The target is a CdiI immunity protein domain-containing protein. Its binding site is made mostly of loops, including a stretch near the N-terminus that mixes hydrophobic side chains with serines and histidines. Every structure and binding effect described here, however reasonable it looks, is computed rather than measured.

Target sequence: MLSHPLSSHIPFDASLNYFVGTFDIYDQEESKEFELSKYNPNNSEDREKLIIKYCLDPDEQLSYRHRYTLMKTLKHSLDSKDFNFHAFFEDNHDEYTSMAWNEDEIEDPRDFFEEIYRLASDKWKDDLDKASQEDPSSW

Starting design, a 68-residue minibinder: LPTLKELEERFEKLKKMKDKEAKKPLEQLIKDANELYEKTGDEKVRELIAEIVKHYDIVFNRVAGSNN

Predicted starting complex, target first:
């Protein structure tokens, strides 16, 4: 069983929020909103820049096994016709979230996650190749 | 090596700090709690680790744990 990056005593929950949670700017609005406002997330070039800079484990907290596990979750979700990618960009006032761009401002959330998959497959290629040679049940 | 009560008190103080200032101290708190659990096997310590990690993920990784 793969454990959390910070504690071997807690299981890893491979949520897709690991990719886009960085866009939740609650309690960080002044500095983070200004930085993110420089980008149009619906422009293909800017979408790619946002993903590379903010969505692919920029603080390098994830091991190669964690990255592989996230990619399997993402692939499974993308293979599901009915998976709701809009939900990851929704504000939830009851849970104190404030997305830099909400679901009405992000065109084609599924495409956003397809681009994450493509770019992560390139950036993490060596890590993913290493993990693919292992049996996840032994983790 | 801190006691469970000392770790709990540190956690309560860190929750009141500004997030930017609390990040590294929370990481160190998790390390200390891991050590205490490894030495004692006290499940209350493991429960505290789970709470701190959940808080850390919400604040710094923006990952909400799903509980089915």
């Amino acid at each position: 069983m793969l454990s959390h990056p910070l504690s071997s005593h807690i299981p890893f929950d491979a949520s897709l929020n690991y990719f886009v949670g960085t866009f939740d700017i609650y309690d960080q609005e002044e500095s983070k909103e200004f930085e993110l406002s420089k980008y149009n997330p619906n422009n293909s070039e800017d979408r790619e820049k946002l993903i590379i800079k903010y969505c692919l484990d920029p603080d390098e907290q994830l091991s190669y096994r964690h990255r592989y596990t996230l990619m399997k979750t993402l692939k499974h979700s993308l293979d599901s016709k009915d998976f709701n990618f809009h939900a990851f960009f929704e504000d939830n006032h009851d849970e104190y979230t404030s997305m830099a761009w909400n679901e009405d401002e992000i065109e084609d959330p599924r495409d956003f996650f397809e681009e994450i998959y493509r770019l992560a497959s390139d950036k993490w290629k060596d890590d993913l190749d290493k993990a693919s040679q292992e049996d996840p049940s032994s983790w | 090596l801190p006691t469970l009560k000392e770790l709990e008190e540190r956690f309560e103080k860190l929750k009141k700090m500004k997030d930017k200032e609390a990040k590294k101290p929370l990481e160190q708190l998790i390390k200390d709690a891991n050590e205490l659990y490894e030495k004692t096997g006290d499940e209350k310590v493991r429960e505290l680790i789970a709470e701190i990690v959940k808080h850390y993920d919400i604040v710094f990784n923006r990952v909400a744990g799903s509980n089915n």

The binder engages through two helices. From helix 2, I30, N34, Y37 and E38 meet target L6, S7 and H9. Helix 3 lays I49, V53 and Y56 against target H4, L6 and I10, while its far end reaches target Y18, G21 and D24. Each round is compared with the baseline, the best design so far.

Round 1 tries D19S, and predicted affinity stays level. In helix 2, the aspartate sits close to the like charge of target D27, whereas serine hydrogen-bonds to that residue. The chemistry looks more comfortable but brings no clear gain, so the starting design remains the baseline.

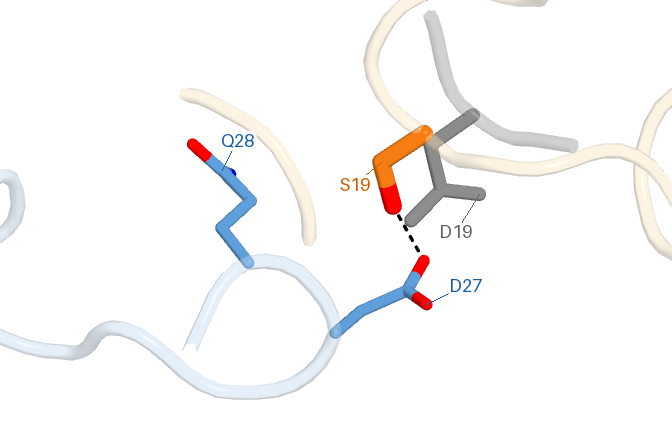
D19S near target D27 and Q28, with the old side chain gray, the new one orange and target residues blue. The close-ups each come from a single predicted structure, whose polar contacts are dashed; the discussion ignores those that don't recur across predictions.

In round 2, N34D makes predicted affinity rise sharply. Both side chains lie against target S7 and H9 and hydrogen-bond to S7. Aspartate trades a bond to the target's L6 backbone for one to the S8 backbone, and binder I30 gains contact with S7. A short carboxylate probably suits the hydrogen-bond donors of this loop. N34D joins the baseline.

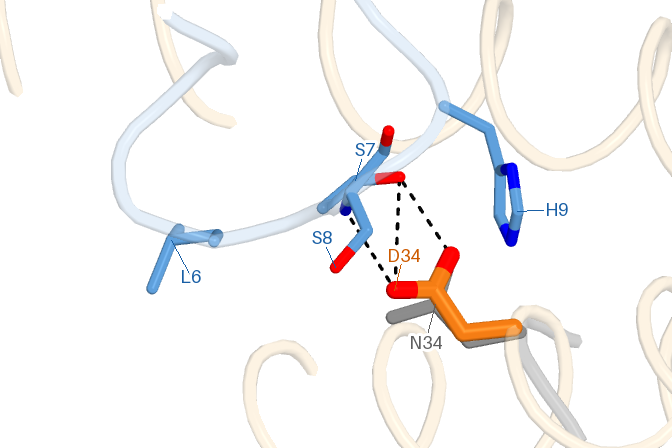
N34D beside target L6, S7, S8 and H9.

Round 3 tests D34E, which is computed to be strongly unfavorable. Glutamate keeps the charge and even adds hydrogen bonds to target S8 and H9, but binder I30 loses target S7 and binder E38 loses its bond to H9. The extra methylene may push the carboxylate far enough to disturb its neighbors. D34 stays.

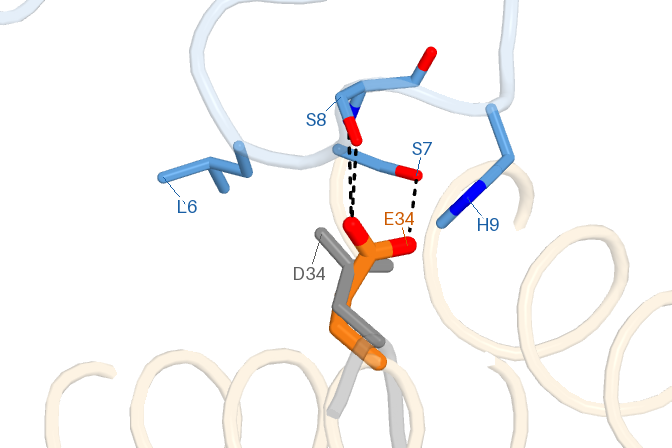
D34E beside target L6, S7, S8 and H9.

With K54R in round 4, predicted affinity hardly moves. Neither residue at this helix 3 position holds a lasting target contact. A salt bridge appears elsewhere, between binder R62 and target D24, without evident benefit, and the mutation is dropped.

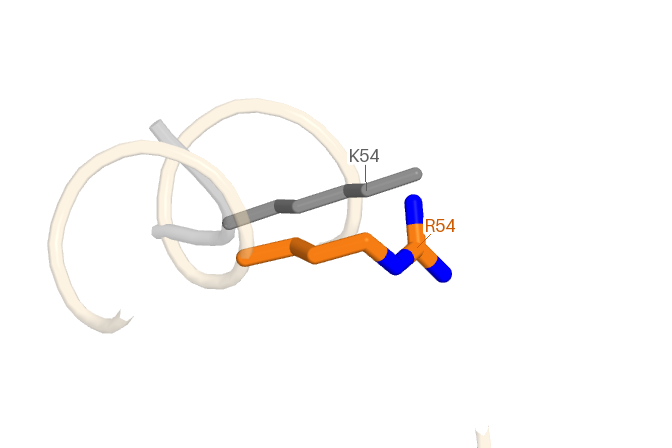
K54R, with no target residue near enough to be drawn.

Round 5 combines V53S+Y56M+V59T and is far inferior by the score. In the baseline's helix 3, V53 rests on target H4 and I10, Y56 lies against L6 and hydrogen-bonds to Q61, and V59 grazes target Q28. The variant cannot be placed reliably on the target, so its contacts are unknown. Loss of hydrophobic surface is a plausible cause, though no single mutation can be blamed.

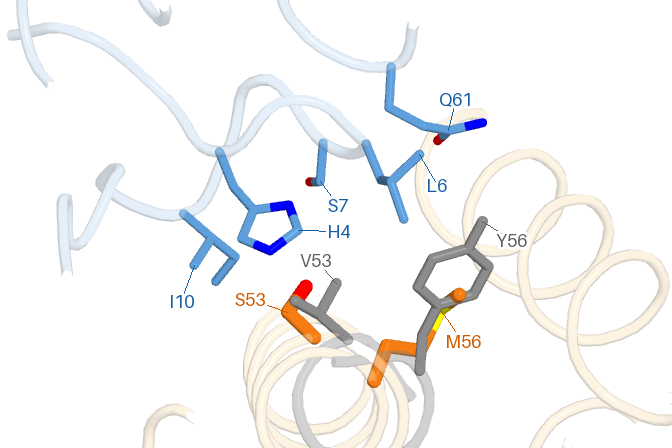
V53S and Y56M with target H4, L6, I10 and Q61.

E38N, in round 6, is computed to be neutral. The shorter asparagine preserves the hydrogen bond to target H9 but no longer rests against it. That packing and the negative charge both seem dispensable, although the baseline keeps E38.

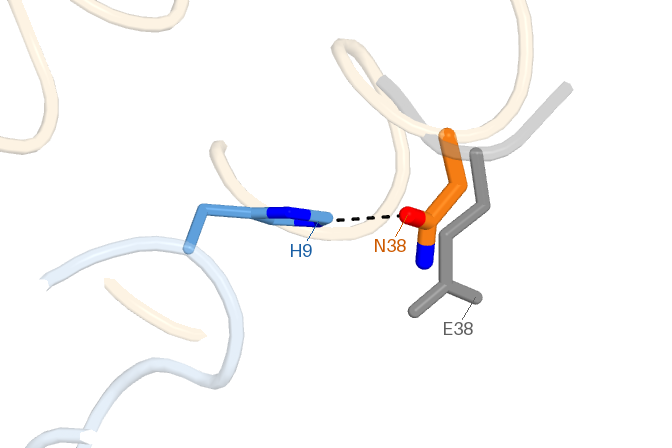
E38N next to target H9.

Round 7 introduces R62E, and predicted affinity falls. At the end of helix 3, arginine lies along target G21 and D24 and hydrogen-bonds to the backbone of D24 and Y26. With glutamate the binder shifts, leaving the new negative charge near target D13. An acid cannot donate those bonds and is probably repelled by this acidic surface.

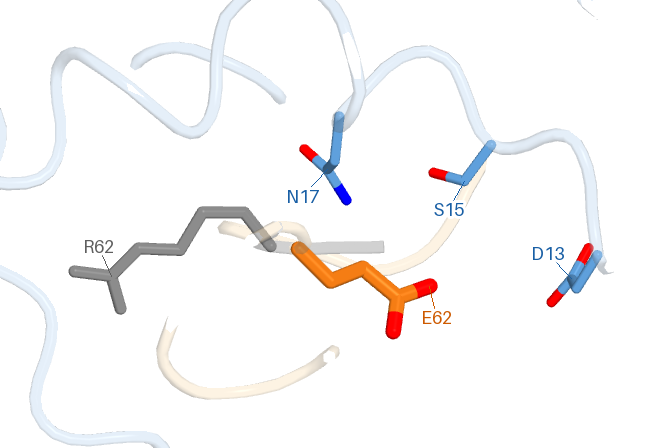
R62E near target D13, S15 and N17, with the old binder laid onto the new pose.

In round 8, Y37W decreases predicted affinity steeply. Tyrosine and tryptophan both reach from helix 2 to lie against target H9, so the contacts do not explain the loss. The larger ring may fit less well, and Y37 is retained.

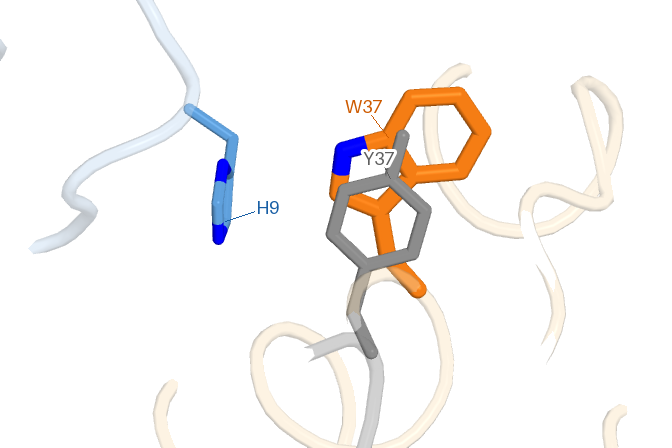
Y37W next to target H9.

Round 9 brings D19S+Q28E+F60R, and predicted affinity increases greatly. Binder S19 removes the like charge near target D27 and just brushes target Q28, while the binder's own position 28, in helix 2, has no stable contact before or after. In helix 3, R60 settles against target Y18, where F60 had no steady partner.

The binder also shifts. Its K54 gains a salt bridge to target E95, I58 meets the same glutamate, and N61 moves from target Y18 to G21, while binder D57 and R62 give up packing against H4 and G21, respectively. Since D19S alone was neutral, F60R is a tempting explanation, but this round does not isolate it. All three mutations join N34D in the baseline.

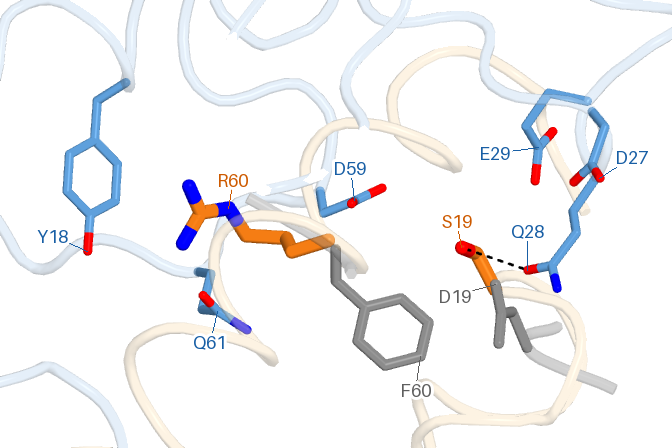
D19S and F60R with target Y18, D27, Q28 and D59.

R62Y, in round 10, is inferior by the score. In the current baseline, R62 forms a salt bridge with target D24 and hydrogen-bonds to the backbone of E95 and Y96. Tyrosine still lies against target D24 and Y26 and adds D27, but those polar links vanish, as do the contacts of binder K54 and I58 with E95. New contacts from binder K20 and D57 do not compensate. Together with R62E, this suggests that the site prefers a positive group able to donate hydrogen bonds.

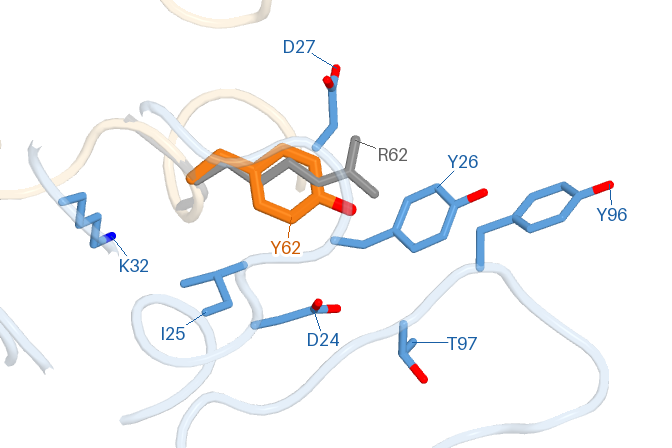
R62Y among target D24, Y26, D27, K32 and Y96.

Round 11 tries I58Q, with little change in predicted affinity. Isoleucine's packing against target E95 gives way to a hydrogen bond from glutamine to the E95 backbone, while binder R62 loses its own bond there. Gain and loss may cancel, and I58 stays.

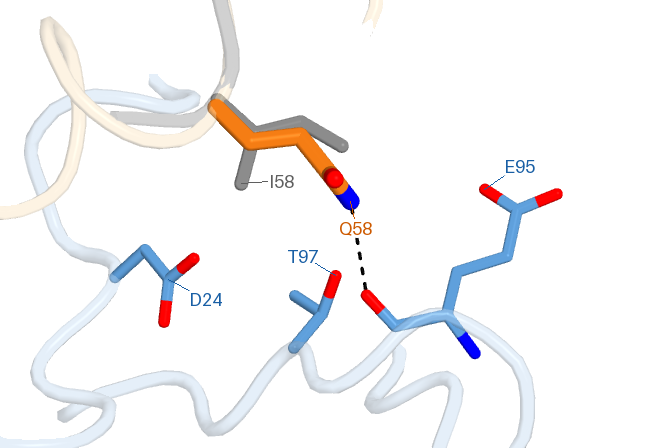
I58Q near target D24, E95 and T97.

K54I in round 12 ties with the baseline by the score. The salt bridge from lysine to target E95 disappears, and isoleucine finds no replacement contact. That bridge apparently contributes little, as is common for ion pairs exposed to water. The baseline is unchanged.

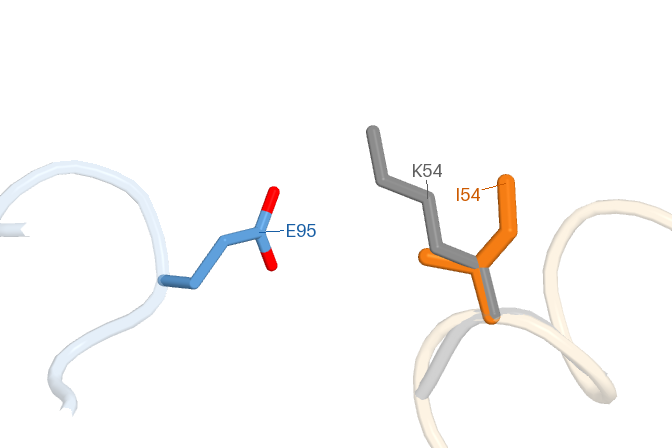
K54I near target E95.

In round 13, K18N leaves predicted affinity about where it was. Lysine in this binder loop has no regular partner, while asparagine hydrogen-bonds to the backbone of target D27. The new bond may merely replace one to water, and it is not carried forward.

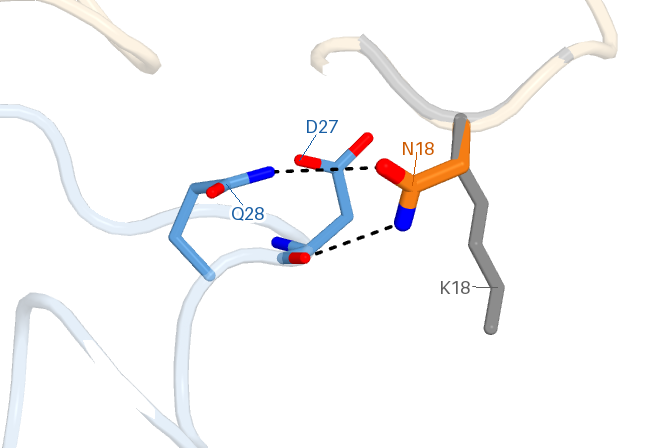
K18N near target D27 and Q28.

Round 14 tests R46P, which is computed to make little difference. Arginine's hydrogen bond to the target H9 backbone is lost, and proline only skims I10. Proline usually disrupts helices, but this position lies early in helix 3, where it may be easier to accommodate. The baseline keeps R46.

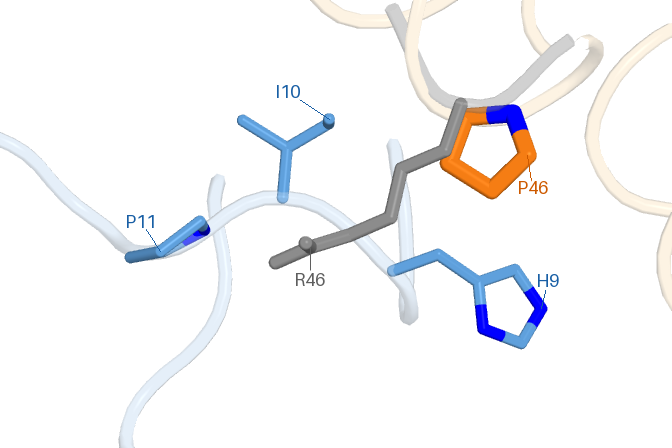
R46P beside target H9, I10 and P11.

Predicted affinity holds steady with R46N in round 15. Asparagine also gives up the backbone bond, making only glancing contact with target H9 and I10. Two very different replacements are tolerated, so R46, although retained, seems to carry little of the interface.

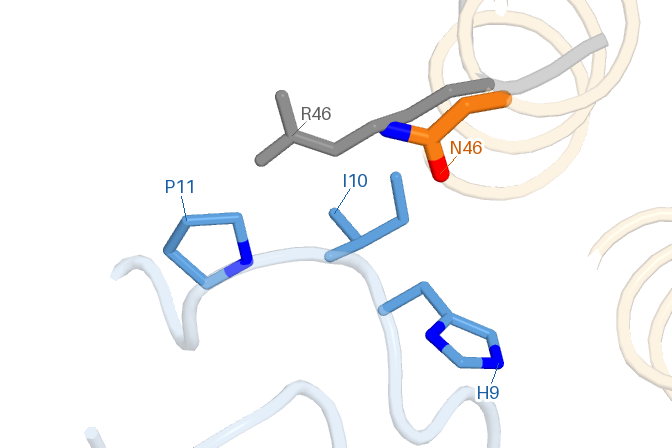
R46N beside target H9, I10 and P11.

Round 16 introduces V53Q, which is computed to be unfavorable. Valine touches both target H4 and I10. Glutamine stays against H4 and adds a hydrogen bond to it, but loses I10. A compact hydrophobic side chain appears to be worth more here than a polar bond, which also fits the round containing V53S.

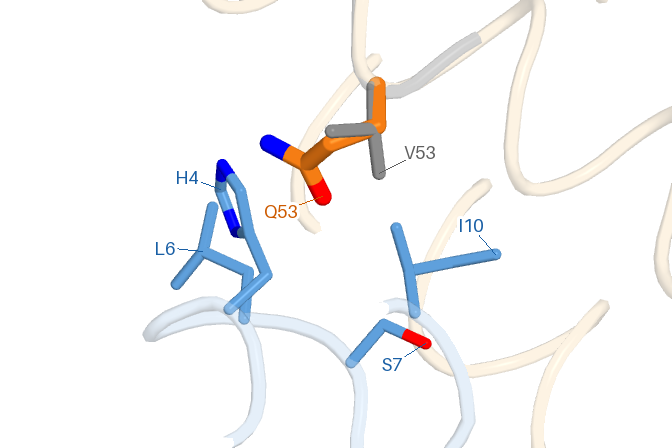
V53Q with target H4, L6, S7 and I10.

In round 17, D34L+I49M+A64Q is level with the baseline by the score. Leucine keeps contact with target H9 but loses aspartate's bonds to S7 and S8, and methionine rests on I10 as isoleucine did. In the binder's tail, A64 touches target T22 and bonds through its backbone to K32. Q64 keeps the K32 bond, hydrogen-bonds to T22 and to the backbone of target Y18 and Y54, and lies against P58. These gains may offset a loss at position 34, but the effects cannot be separated, and none of the mutations is kept.

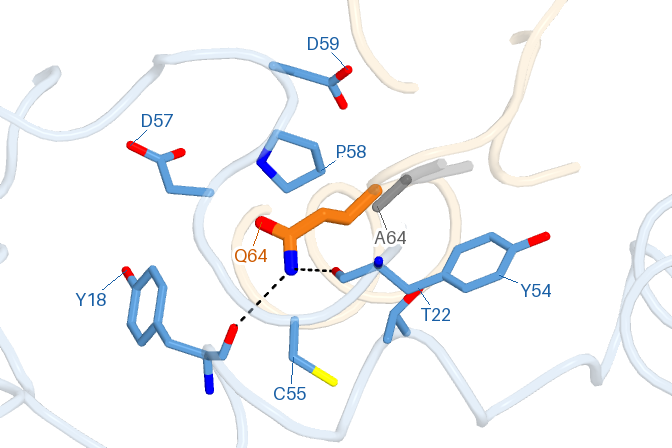
A64Q among target Y18, T22, Y54 and P58.

With R60Y in round 18, predicted affinity falls sharply. Arginine's contact with target Y18 is gone, and tyrosine, like the original phenylalanine, finds no stable partner. The binder shifts, and its K54 and I58 leave target E95 while N61 leaves G21. New links from binder S19 and K20 to target D27 and E29 do not make up for it. This single mutation supports the idea that R60 holds the arrangement reached in round 9, perhaps through the attraction between a cation and an aromatic ring.

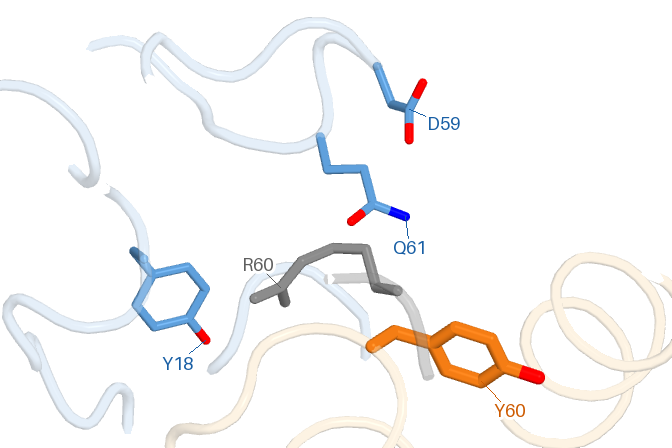
R60Y near target Y18, D59 and Q61.

Round 19 combines K18H+R60L+R62Y and is computed to be strongly unfavorable. Binder H18 gains contact with target D27, but L60 loses Y18, and Y62 keeps only its packing against D24. Binder K54 and I58 again release target E95, and D34 loses its bond to the S8 backbone. The result agrees with the single replacements of both arginines, though each mutation's share is unknown.

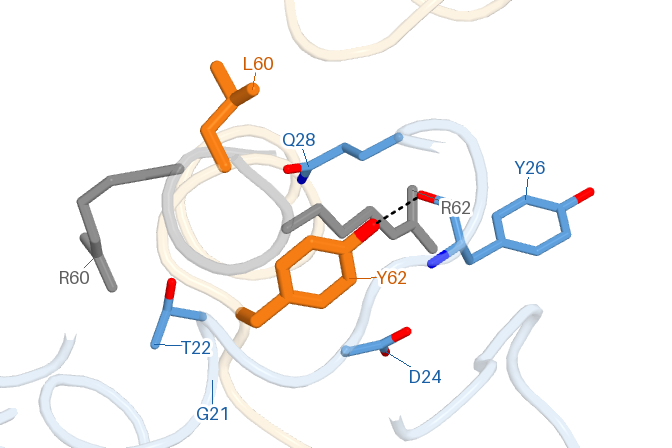
R62Y and R60L with target G21, T22, D24, Y26 and Q28, the old binder laid onto the new pose.

The best design overall is that of round 9, carrying D19S+Q28E+N34D+F60R. It is far superior to the start by the score, and its interface is predicted with confidence.

Final sequence: LPTLKELEERFEKLKKMKSKEAKKPLEELIKDADELYEKTGDEKVRELIAEIVKHYDIVRNRVAGSNN

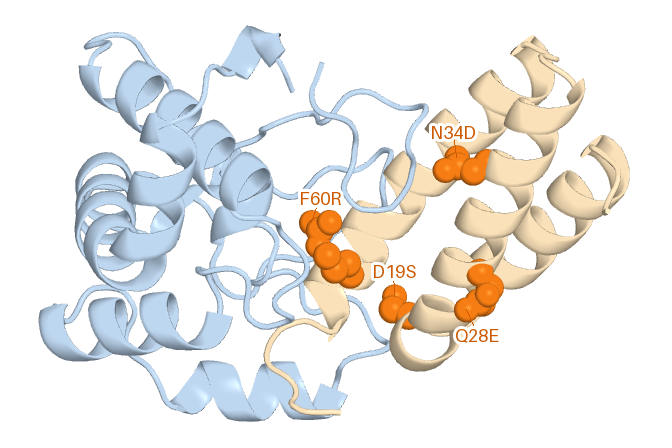
The whole final complex, with the target pale blue, the binder pale orange and side chains that differ from the start as orange spheres.

The predictions favor a binder that holds two parts of this target. At the target's N-terminal loop, they favor a short aspartate at binder position 34 to bond with S7 and S8, tyrosine at 37 against H9, and a compact hydrophobic valine at 53 across H4 and I10. Binder I30, I49 and Y56 complete the packing on target L6 and I10, though none is tested alone. At the far end of helix 3, they favor arginine at both 60 and 62, the first against target Y18 and the second pairing with D24 and the backbone of E95 and Y96.

The changes to avoid, by these predictions, are glutamate at binder position 34, tryptophan at 37, a polar residue at 53, and an acidic replacement for R62 or an aromatic one for either of these arginines. Binder positions 18, 19, 38, 46, 54 and 58 tolerate the substitutions tried. An added hydrogen bond or salt bridge often leaves predicted affinity no higher, so a side chain should suit its site in size and charge while preserving the contacts of its neighbors.